# Designing a minibinder for the replication protein A 14 kDa subunit

The surface the binder covers is a largely hydrophobic helical face, bordered by strands and by loops carrying charged residues. It belongs to the replication protein A 14 kDa subunit of Pomacea canaliculata, and our 80-residue minibinder meets it mainly through its first and fourth helices.

Target: MNSNSSRHRINAALMPKYHGRQVCLLGKAKDVDPNGTYFTLTSSDGRDVRITLNEPLSEYVAGLTEVHGVVQGNSIICDNYVLFSEEASNKFDMVLYNQAVEMMEKAADYYIQGVEQE

Starting binder: KKFIIEAFEKIIERAEKKGWPPYYIDFYKKLLEMIKNDDYDSPEYFKEALAKILKESKNEFPEAYEILKIIKDLLELLSQ

In silico complex, binder last:
């Protein structure tokens, strides 16, 4: 049974806060391992993140890519990814997307920090 | 809450300057008004419109799609 309701869209700067948690990281893929076991994703905040795959890639990966996975240290262990067309990758406004990510993070900090645990 | 509204207004302003289609801008403005009014119990027809715009934007305008998913999560957080 899939659990899709708790994936949080983040940028690389937020990864330490989400250690061990399921996240969604959007960025531009590059530097794909020749054996297809990892690649680098440049996050919306401009930082590079290692994406580790459980199974070798079966297709060419480049450009705008949405990665779903679990944060592990400075890497994401990829469960699933979505590739975007070259046209979409070239037109995508990463600054605007990062503004939305940061807006959500500020909201989460404010409302979550207001909840006291006993 | 005021900082969330200000951030959302800046996002809409940038989208307008980038020339986003008016349909997406108007929908985002409606979402902002929901936040300003603390009105998170939307009617069924609005929920259907949100689902439709998400589906259409995924292929047509991926920028709007990705940001709208974040805003949807924000609305859920604010409605808790």
């Amino acid at each position: 049974m899939n659990s899709n309701s708790s994936r949080h869209r983040i940028n690389a700067a937020l990864m330490p806060k989400y250690h061990g948690r399921q996240v969604c990281l959007l960025g531009k893929a590059k530097d794909v391992d020749p054996n297809g076991t990892y690649f680098t994703l440049t996050s919306s905040d401009g930082r590079d993140v290692r994406i580790t795959l459980n199974e070798p890639l079966s297709e060419y990966v480049a450009g705008l890519t949405e990665v779903h996975g679990v944060v592990q240290g400075n890497s994401i262990i990829c469960d699933n990814y979505v590739l975007f067309s070259e046209e979409a990758s070239n037109k995508f406004d990463m600054v605007l997307y990062n503004q939305a990510v940061e807006m959500m993070e500020k909201a989460a900090d404010y409302y979550i920090q207001g909840v006291e645990q006993e | 809450k005021k900082f969330i509204i200000e951030a959302f207004e800046k996002i809409i302003e940038r989208a307008e300057k980038k020339g986003w289609p008016p349909y997406y801008i108007d929908f985002y403005k409606k979402l902002l008004e929901m936040i300003k009014n603390d009105d998170y119990d939307s009617p069924e027809y609005f929920k259907e419109a949100l689902a439709k715009i998400l589906k259409e934007s995924k292929n047509e305008f991926p920028e709007a799609y990705e940001i709208l998913k974040i805003i949807k999560d924000l609305l859920e957080l604010l409605s808790q």

All structures and outcomes here are computed rather than measured, with each edit's effect inferred from how a prediction rates the interface.

Each candidate is built on and compared with the template, the best design so far, and its edits carry forward only where stated. Edited residues are the binder's; the partners they touch are the target's.

## F3Y+R14W

Q: F3 lies against K106 and Y110, while R14 touches V95 and L96 and forms a salt bridge with D93. What does F3Y+R14W do?

A: The predicted effect is strongly negative, and no reliable binding arrangement emerges. Tryptophan cannot make that salt bridge, which may contribute.

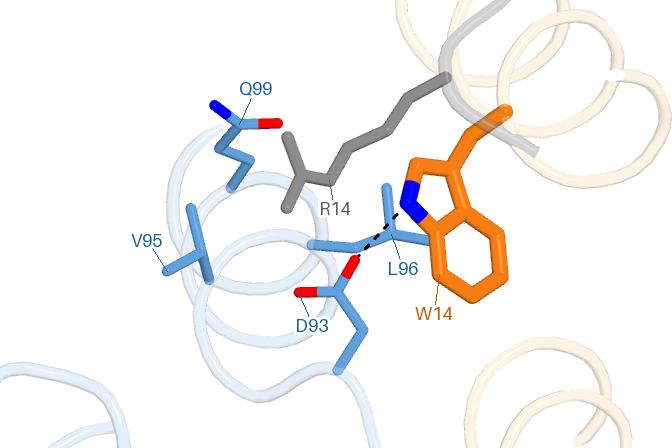
R14W beside target D93, V95 and L96, with the old side chain gray, the new orange and target residues blue. Each close-up shows one of several predicted models, with close polar atoms joined by dashes; the text counts only contacts that most of the models share.

## R14Y+E66Y

Q: Binder E66 pairs with R9 and touches L26, F92 and Y97, close to the target's own E66. With R14 bridging to D93, how does R14Y+E66Y fare?

A: It is far inferior by the score and cannot be placed with confidence. Removing both charge pairs is a plausible cause.

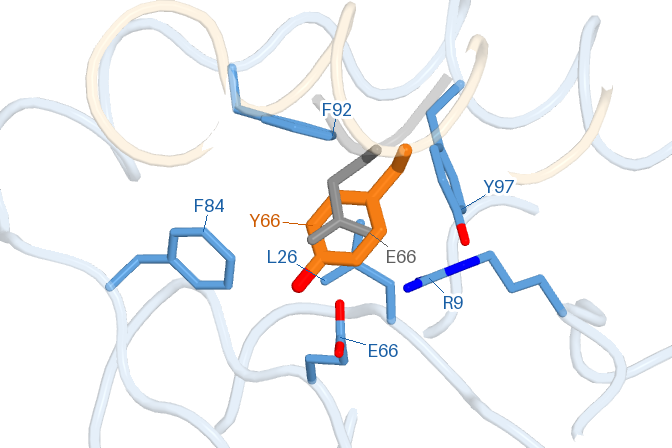
E66Y laid onto the template's pose, near target R9, L26, F92 and Y97.

## I11M+E66V+I67V

Q: I11 and I67 both contact L96 and A100, and binder E66 reaches R9. What follows from I11M+E66V+I67V?

A: It is predicted to be severely damaging, leaving the complex uncertain. Several central side chains change together, so we cannot single one out.

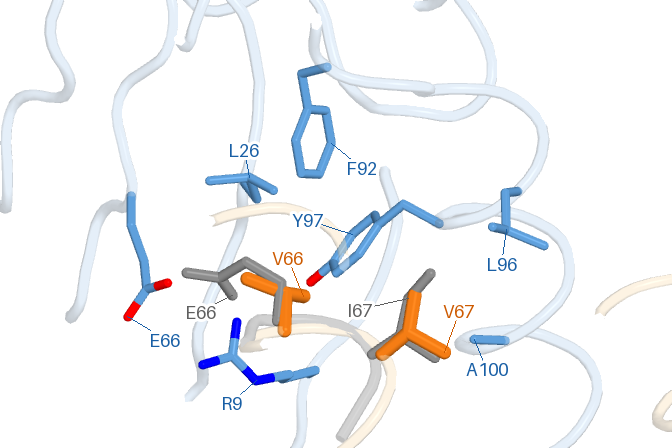
E66V+I67V near target R9, F92, L96 and Y97.

## F3H+I67L

Q: F3 meets K106 and Y110; I67 rests on L96, Y97 and A100. What about F3H+I67L?

A: This candidate underperforms in silico. H3 keeps only K106, and L67 merely grazes A100. Leucine matches isoleucine in size, but its branching may fit less well.

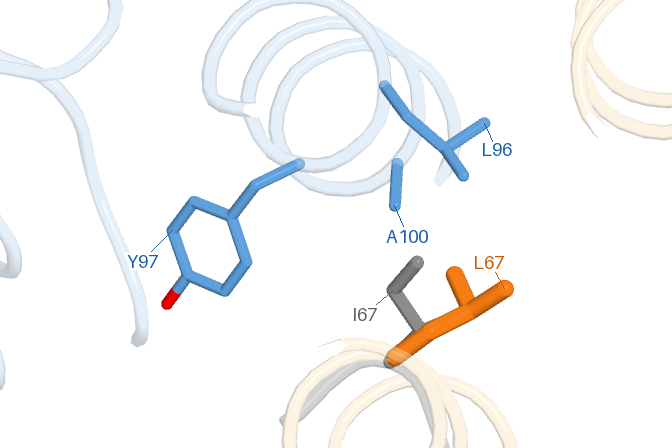
I67L facing target L96, Y97 and A100.

## K2M+I4V+E63S

Q: K2 has no steady partner, and I4 touches A107. E63 contacts F92 and D93, hydrogen bonding to the latter's backbone. How does K2M+I4V+E63S compare?

A: It is predicted to bind more tightly and becomes the template. V4 adds M103, while binder K18 loses its bridge to D93. S63 keeps the backbone bond without placing a negative charge beside D93, a possible benefit.

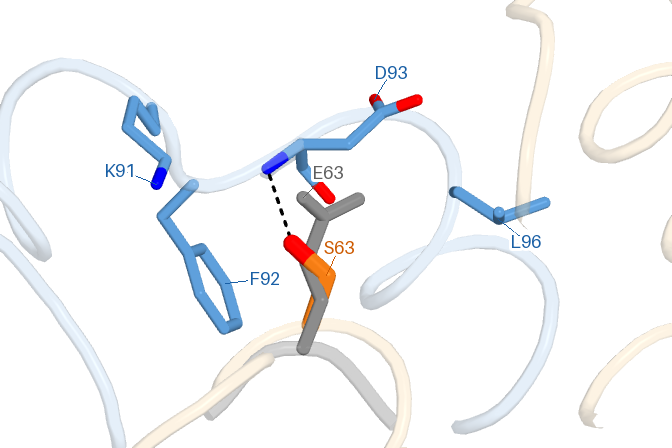
E63S beside target F92 and D93.

## P62L+S63E

Q: P62 sits against F84, A88 and F92, and S63 bonds to the D93 backbone. What happens with P62L+S63E?

A: The predicted effect is negative. L62 loses A88, and E63 again sets like charges together, although binder K18 regains its bridge. Proline may suit this helix's start better than leucine.

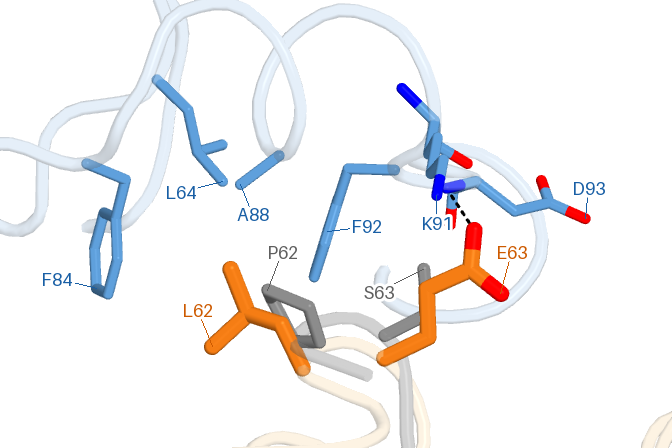
P62L+S63E near target F84, A88, F92 and D93.

## K1G+P62L+I67V

Q: K1 lacks a steady contact, P62 meets F84, A88 and F92, and I67 faces the target helix around L96. Where does K1G+P62L+I67V land?

A: It underperforms badly in silico, with no trustworthy pose to inspect. The recurring P62L is a suspect, but it is not isolated.

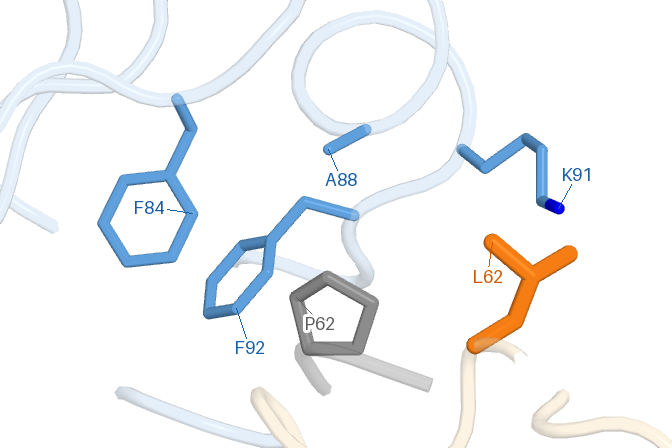
P62L laid onto the template's pose, by target F84, A88 and F92.

## E66Q+I67L

Q: Binder E66 still pairs with R9, and I67 lies by L96 and Y97. What do you expect from E66Q+I67L?

A: Binding is predicted to be weaker. Q66 hydrogen bonds to R9 and keeps its hydrophobic neighbors, but L67 touches only L96. Again, leucine's shape may be at fault.

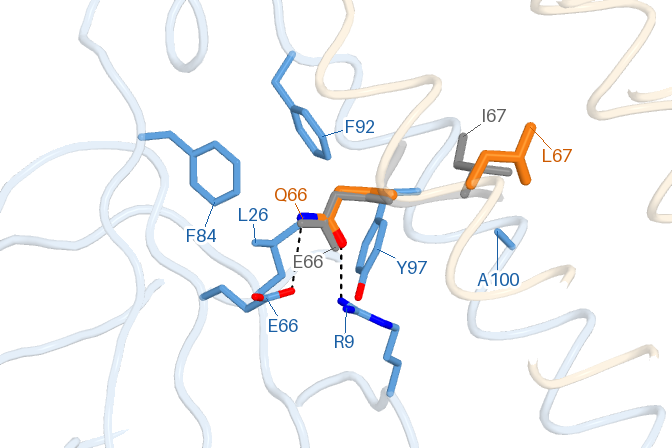
E66Q+I67L among target R9, F92, Y97 and A100.

## Y28L+P43I+E66L

Q: Y28 and P43 make no steady target contact; binder E66 bridges to R9 amid L26, F92 and Y97. What comes of Y28L+P43I+E66L?

A: Superior by the score, it becomes the template. L66 gives up the bridge, keeps the hydrophobic partners and adds F84. Leucine probably suits this oily patch and avoids repelling target E66, though the other edits could contribute.

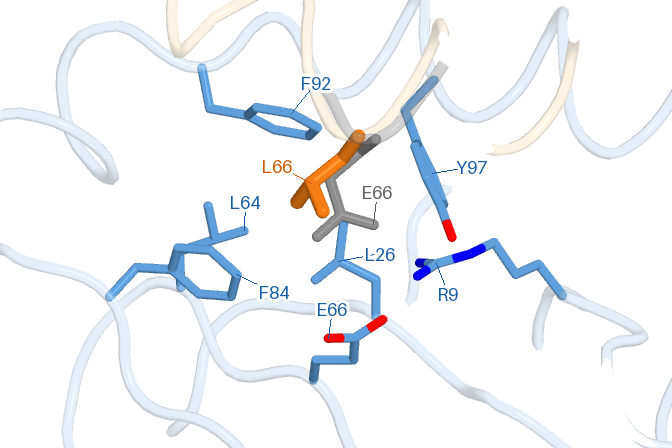
E66L among target L26, F84, F92 and Y97.

## R14L+Y40E+L74M

Q: R14 pairs with D93, Y40 hydrogen bonds to Y111, and L74 touches M104. How does R14L+Y40E+L74M do?

A: The predicted effect is sharply negative, and the binder shifts. L14 meets L96 and Q99, E40 has no steady partner, and M74 adds A108. The lost polar links may outweigh the new packing.

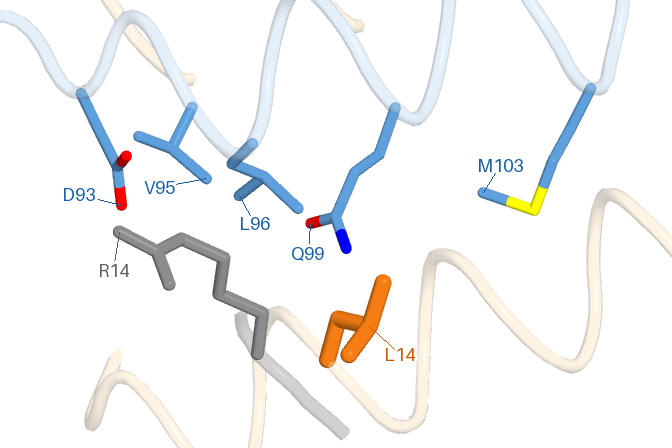
R14L near target D93, L96 and Q99.

## L66W+L77V

Q: L66 contacts L26, F84, F92 and Y97; L77 contacts M104, A107, Y111 and I112. What does L66W+L77V bring?

A: It is predicted to bind much more weakly. W66 loses L26 and V77 loses A107, suggesting that tryptophan is too bulky, valine too short, or both.

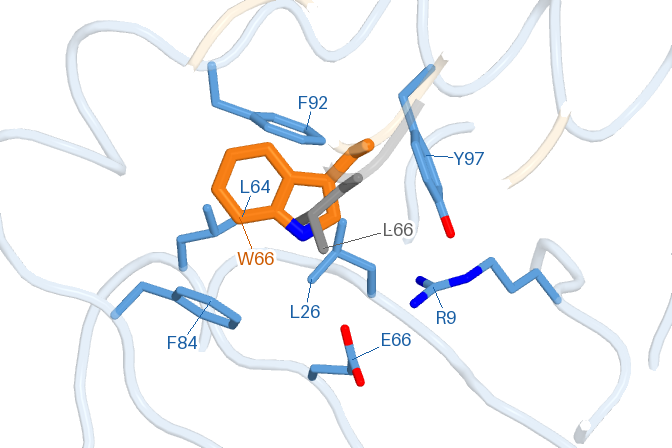
L66W beside target L26, F84, F92 and Y97.

## K10E+I67T+I70D

Q: K10 brushes Q99, I67 meets L96 and Y97, and I70 nestles among R9, Y97, A100, V101 and M104. What of K10E+I67T+I70D?

A: It is far inferior by the score, with no dependable placement. Burying aspartate in mostly nonpolar surroundings is probably costly, even with target R9 nearby.

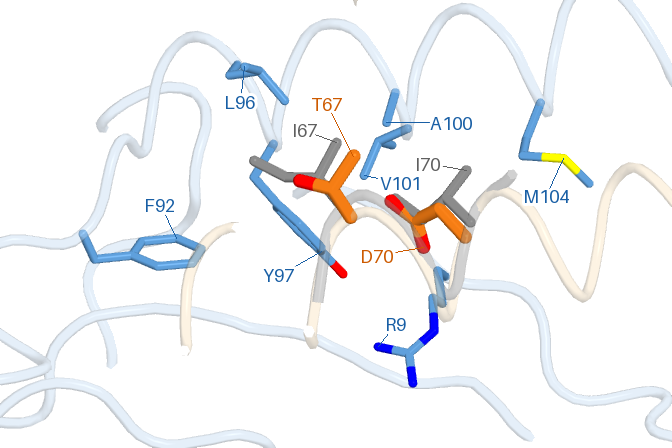
I67T+I70D facing target L96, Y97, V101 and M104.

## R14L+L66M+I67S

Q: R14 bridges to D93, while L66 and I67 share Y97. How does R14L+L66M+I67S turn out?

A: Heavy damage is predicted, and the binder's position is unresolved. Losing a salt bridge and nonpolar bulk together could explain it.

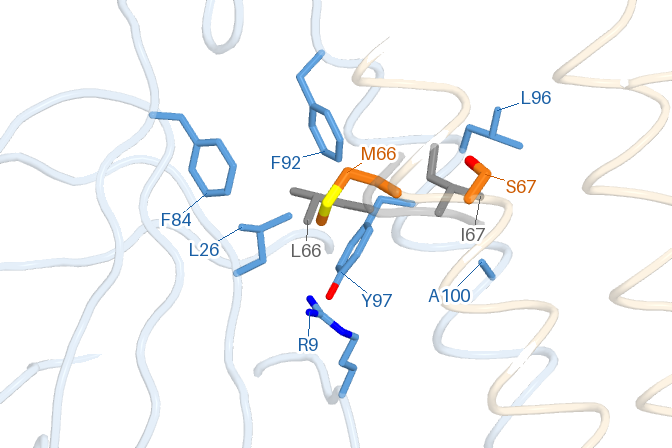
L66M+I67S laid onto the template's pose, near target F92, L96 and Y97.

## K1F+R14W+I67R

Q: K1 now touches Y110, R14 pairs with D93, and I67 covers L96 and Y97. What is the effect of K1F+R14W+I67R?

A: It greatly underperforms in silico, yielding no convincing complex. Plausibly, charge is removed where it has a partner and added where it has none.

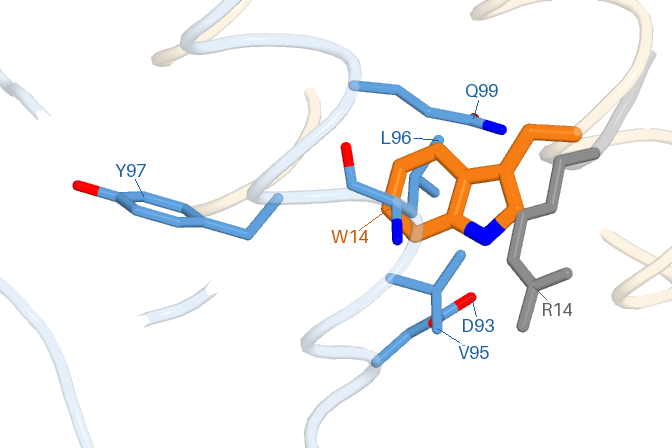
R14W laid onto the template's pose, beside target D93, V95 and L96.

## F46N+S63E+D73G

Q: F46 has no steady partner, S63 now only skims K91 and F92, and D73 touches M104. What does F46N+S63E+D73G do?

A: It is predicted to be tolerated, about level with the template, which stays. E63 bonds to the D93 backbone despite the like charge, and G73 nearly loses M104. Gains and losses may cancel.

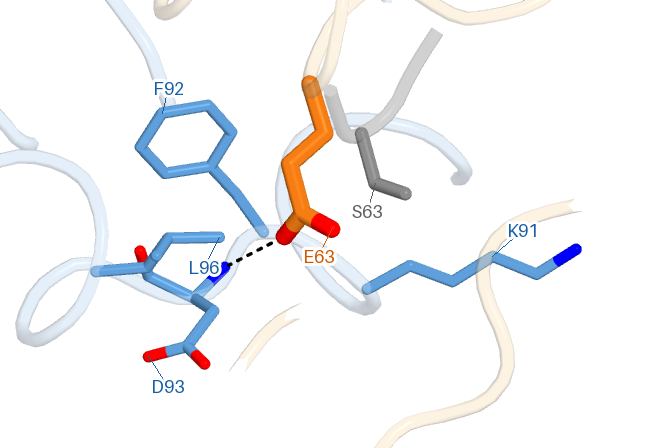
S63E near target K91, F92 and D93.

## K1G+I67V

Q: K1 rests on Y110, and I67 on L96 and Y97. How does K1G+I67V fare?

A: It outperforms the template in silico and replaces it. G1 lets go of Y110, V67 adds A100, and binder S63 regains its backbone bond. Both edits appeared earlier in a much poorer candidate, so context seems to matter: here the binder retains P62 and carries L66.

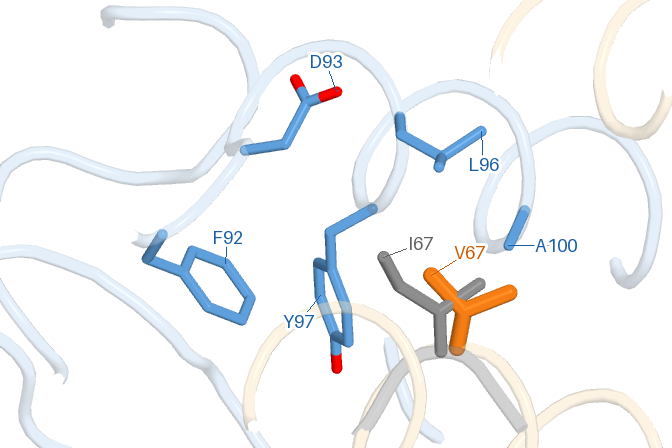
I67V against target L96, Y97 and A100.

## I70Y+L74Y+L78Y

Q: I70 and L74 share M104, and L78 touches Y111. What follows from I70Y+L74Y+L78Y?

A: Much weaker binding is predicted. Y70 and Y74 keep their partners, and Y78 adds A108 and a hydrogen bond to H8, but the binder moves and its first helix loses some contacts. The larger rings may force that shift.

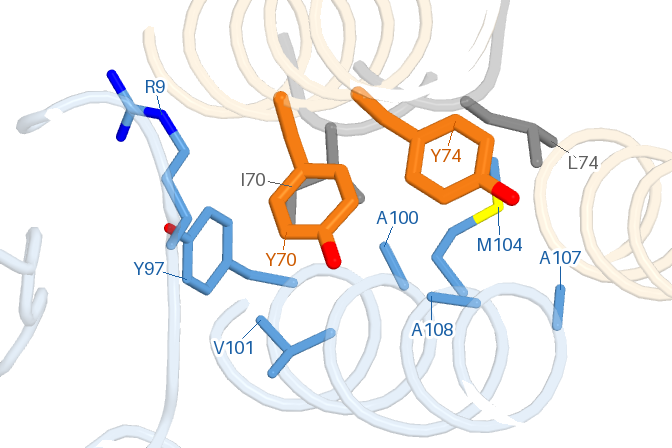
I70Y+L74Y over target Y97, A100, V101 and M104.

## M2Y+K69E+I70L

Q: M2 has no steady contact, K69 lies against the like-charged R9, and I70 spans R9 and the helix from Y97 to M104. What about M2Y+K69E+I70L?

A: It is inferior by the score. E69 hardly reaches R9, L70 keeps isoleucine's partners, and binder V67 loses Y97. With other contacts gained, the cause is unclear.

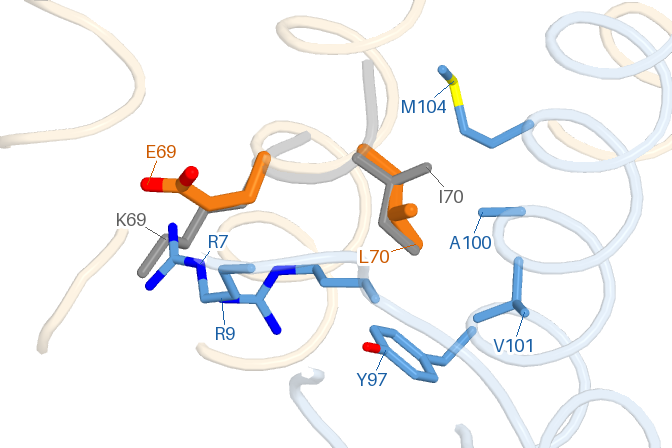
K69E+I70L near target R9, Y97 and M104.

## F8E+R14K

Q: F8 leans on M103, while R14 engages D93, V95 and L96. Where does F8E+R14K land?

A: The predicted effect is strongly negative. E8 scarcely meets M103, and K14 keeps only L96, although binder K18 picks up a bridge to D93. Lysine may lack arginine's reach, and glutamate probably suits methionine poorly.

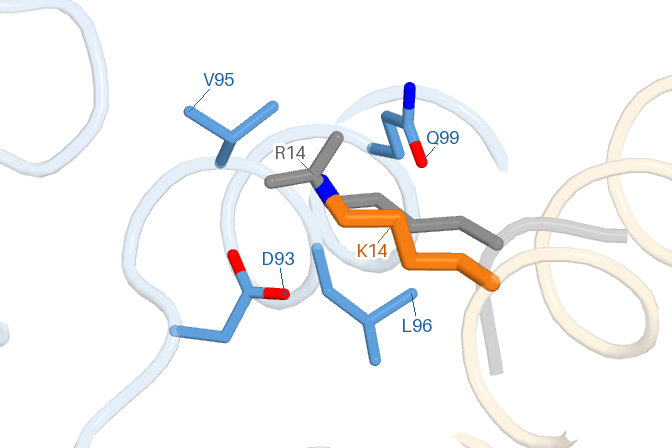
R14K beside target D93, V95 and L96.

## What this target wants

The best design is the K1G+I67V candidate, carrying K1G+K2M+I4V+Y28L+P43I+E63S+E66L+I67V in all. It is far superior to the start by the score, with a confidently predicted interface.

Final binder: GMFVIEAFEKIIERAEKKGWPPYYIDFLKKLLEMIKNDDYDSIEYFKEALAKILKESKNEFPSAYLVLKIIKDLLELLSQ

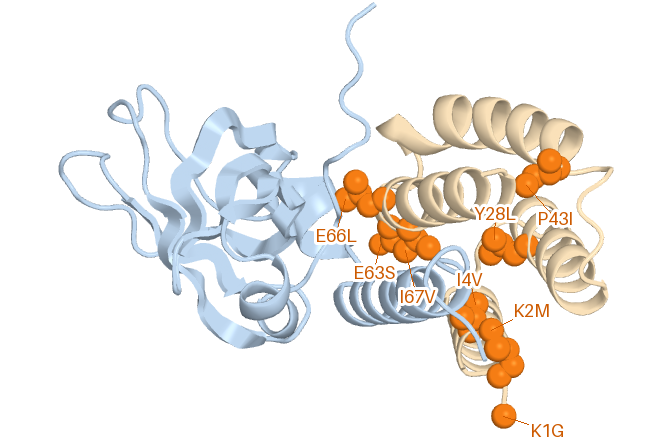
The final complex, with the target pale blue, the binder pale orange and side chains that differ from the start as orange spheres.

No edit was tried alone, so these lessons are inferences. The predictions favor moderately sized aliphatic side chains on the binder's fourth helix: L66 in the patch of target L26, F84, F92 and Y97, valine or isoleucine at 67, and I70, L74 and L77 around target M104. On the first helix, binder F8 and I11 cover target M103.

Around target D93, they favor arginine at binder position 14 for the salt bridge and serine at 63 for the backbone bond, though glutamate can be tolerated there, preceded by proline at 62. They disfavor candidates that replace binder R14, put leucine at 67, bury polar groups at 67 or 70, or crowd large aromatic rings into 66, 70 and 74.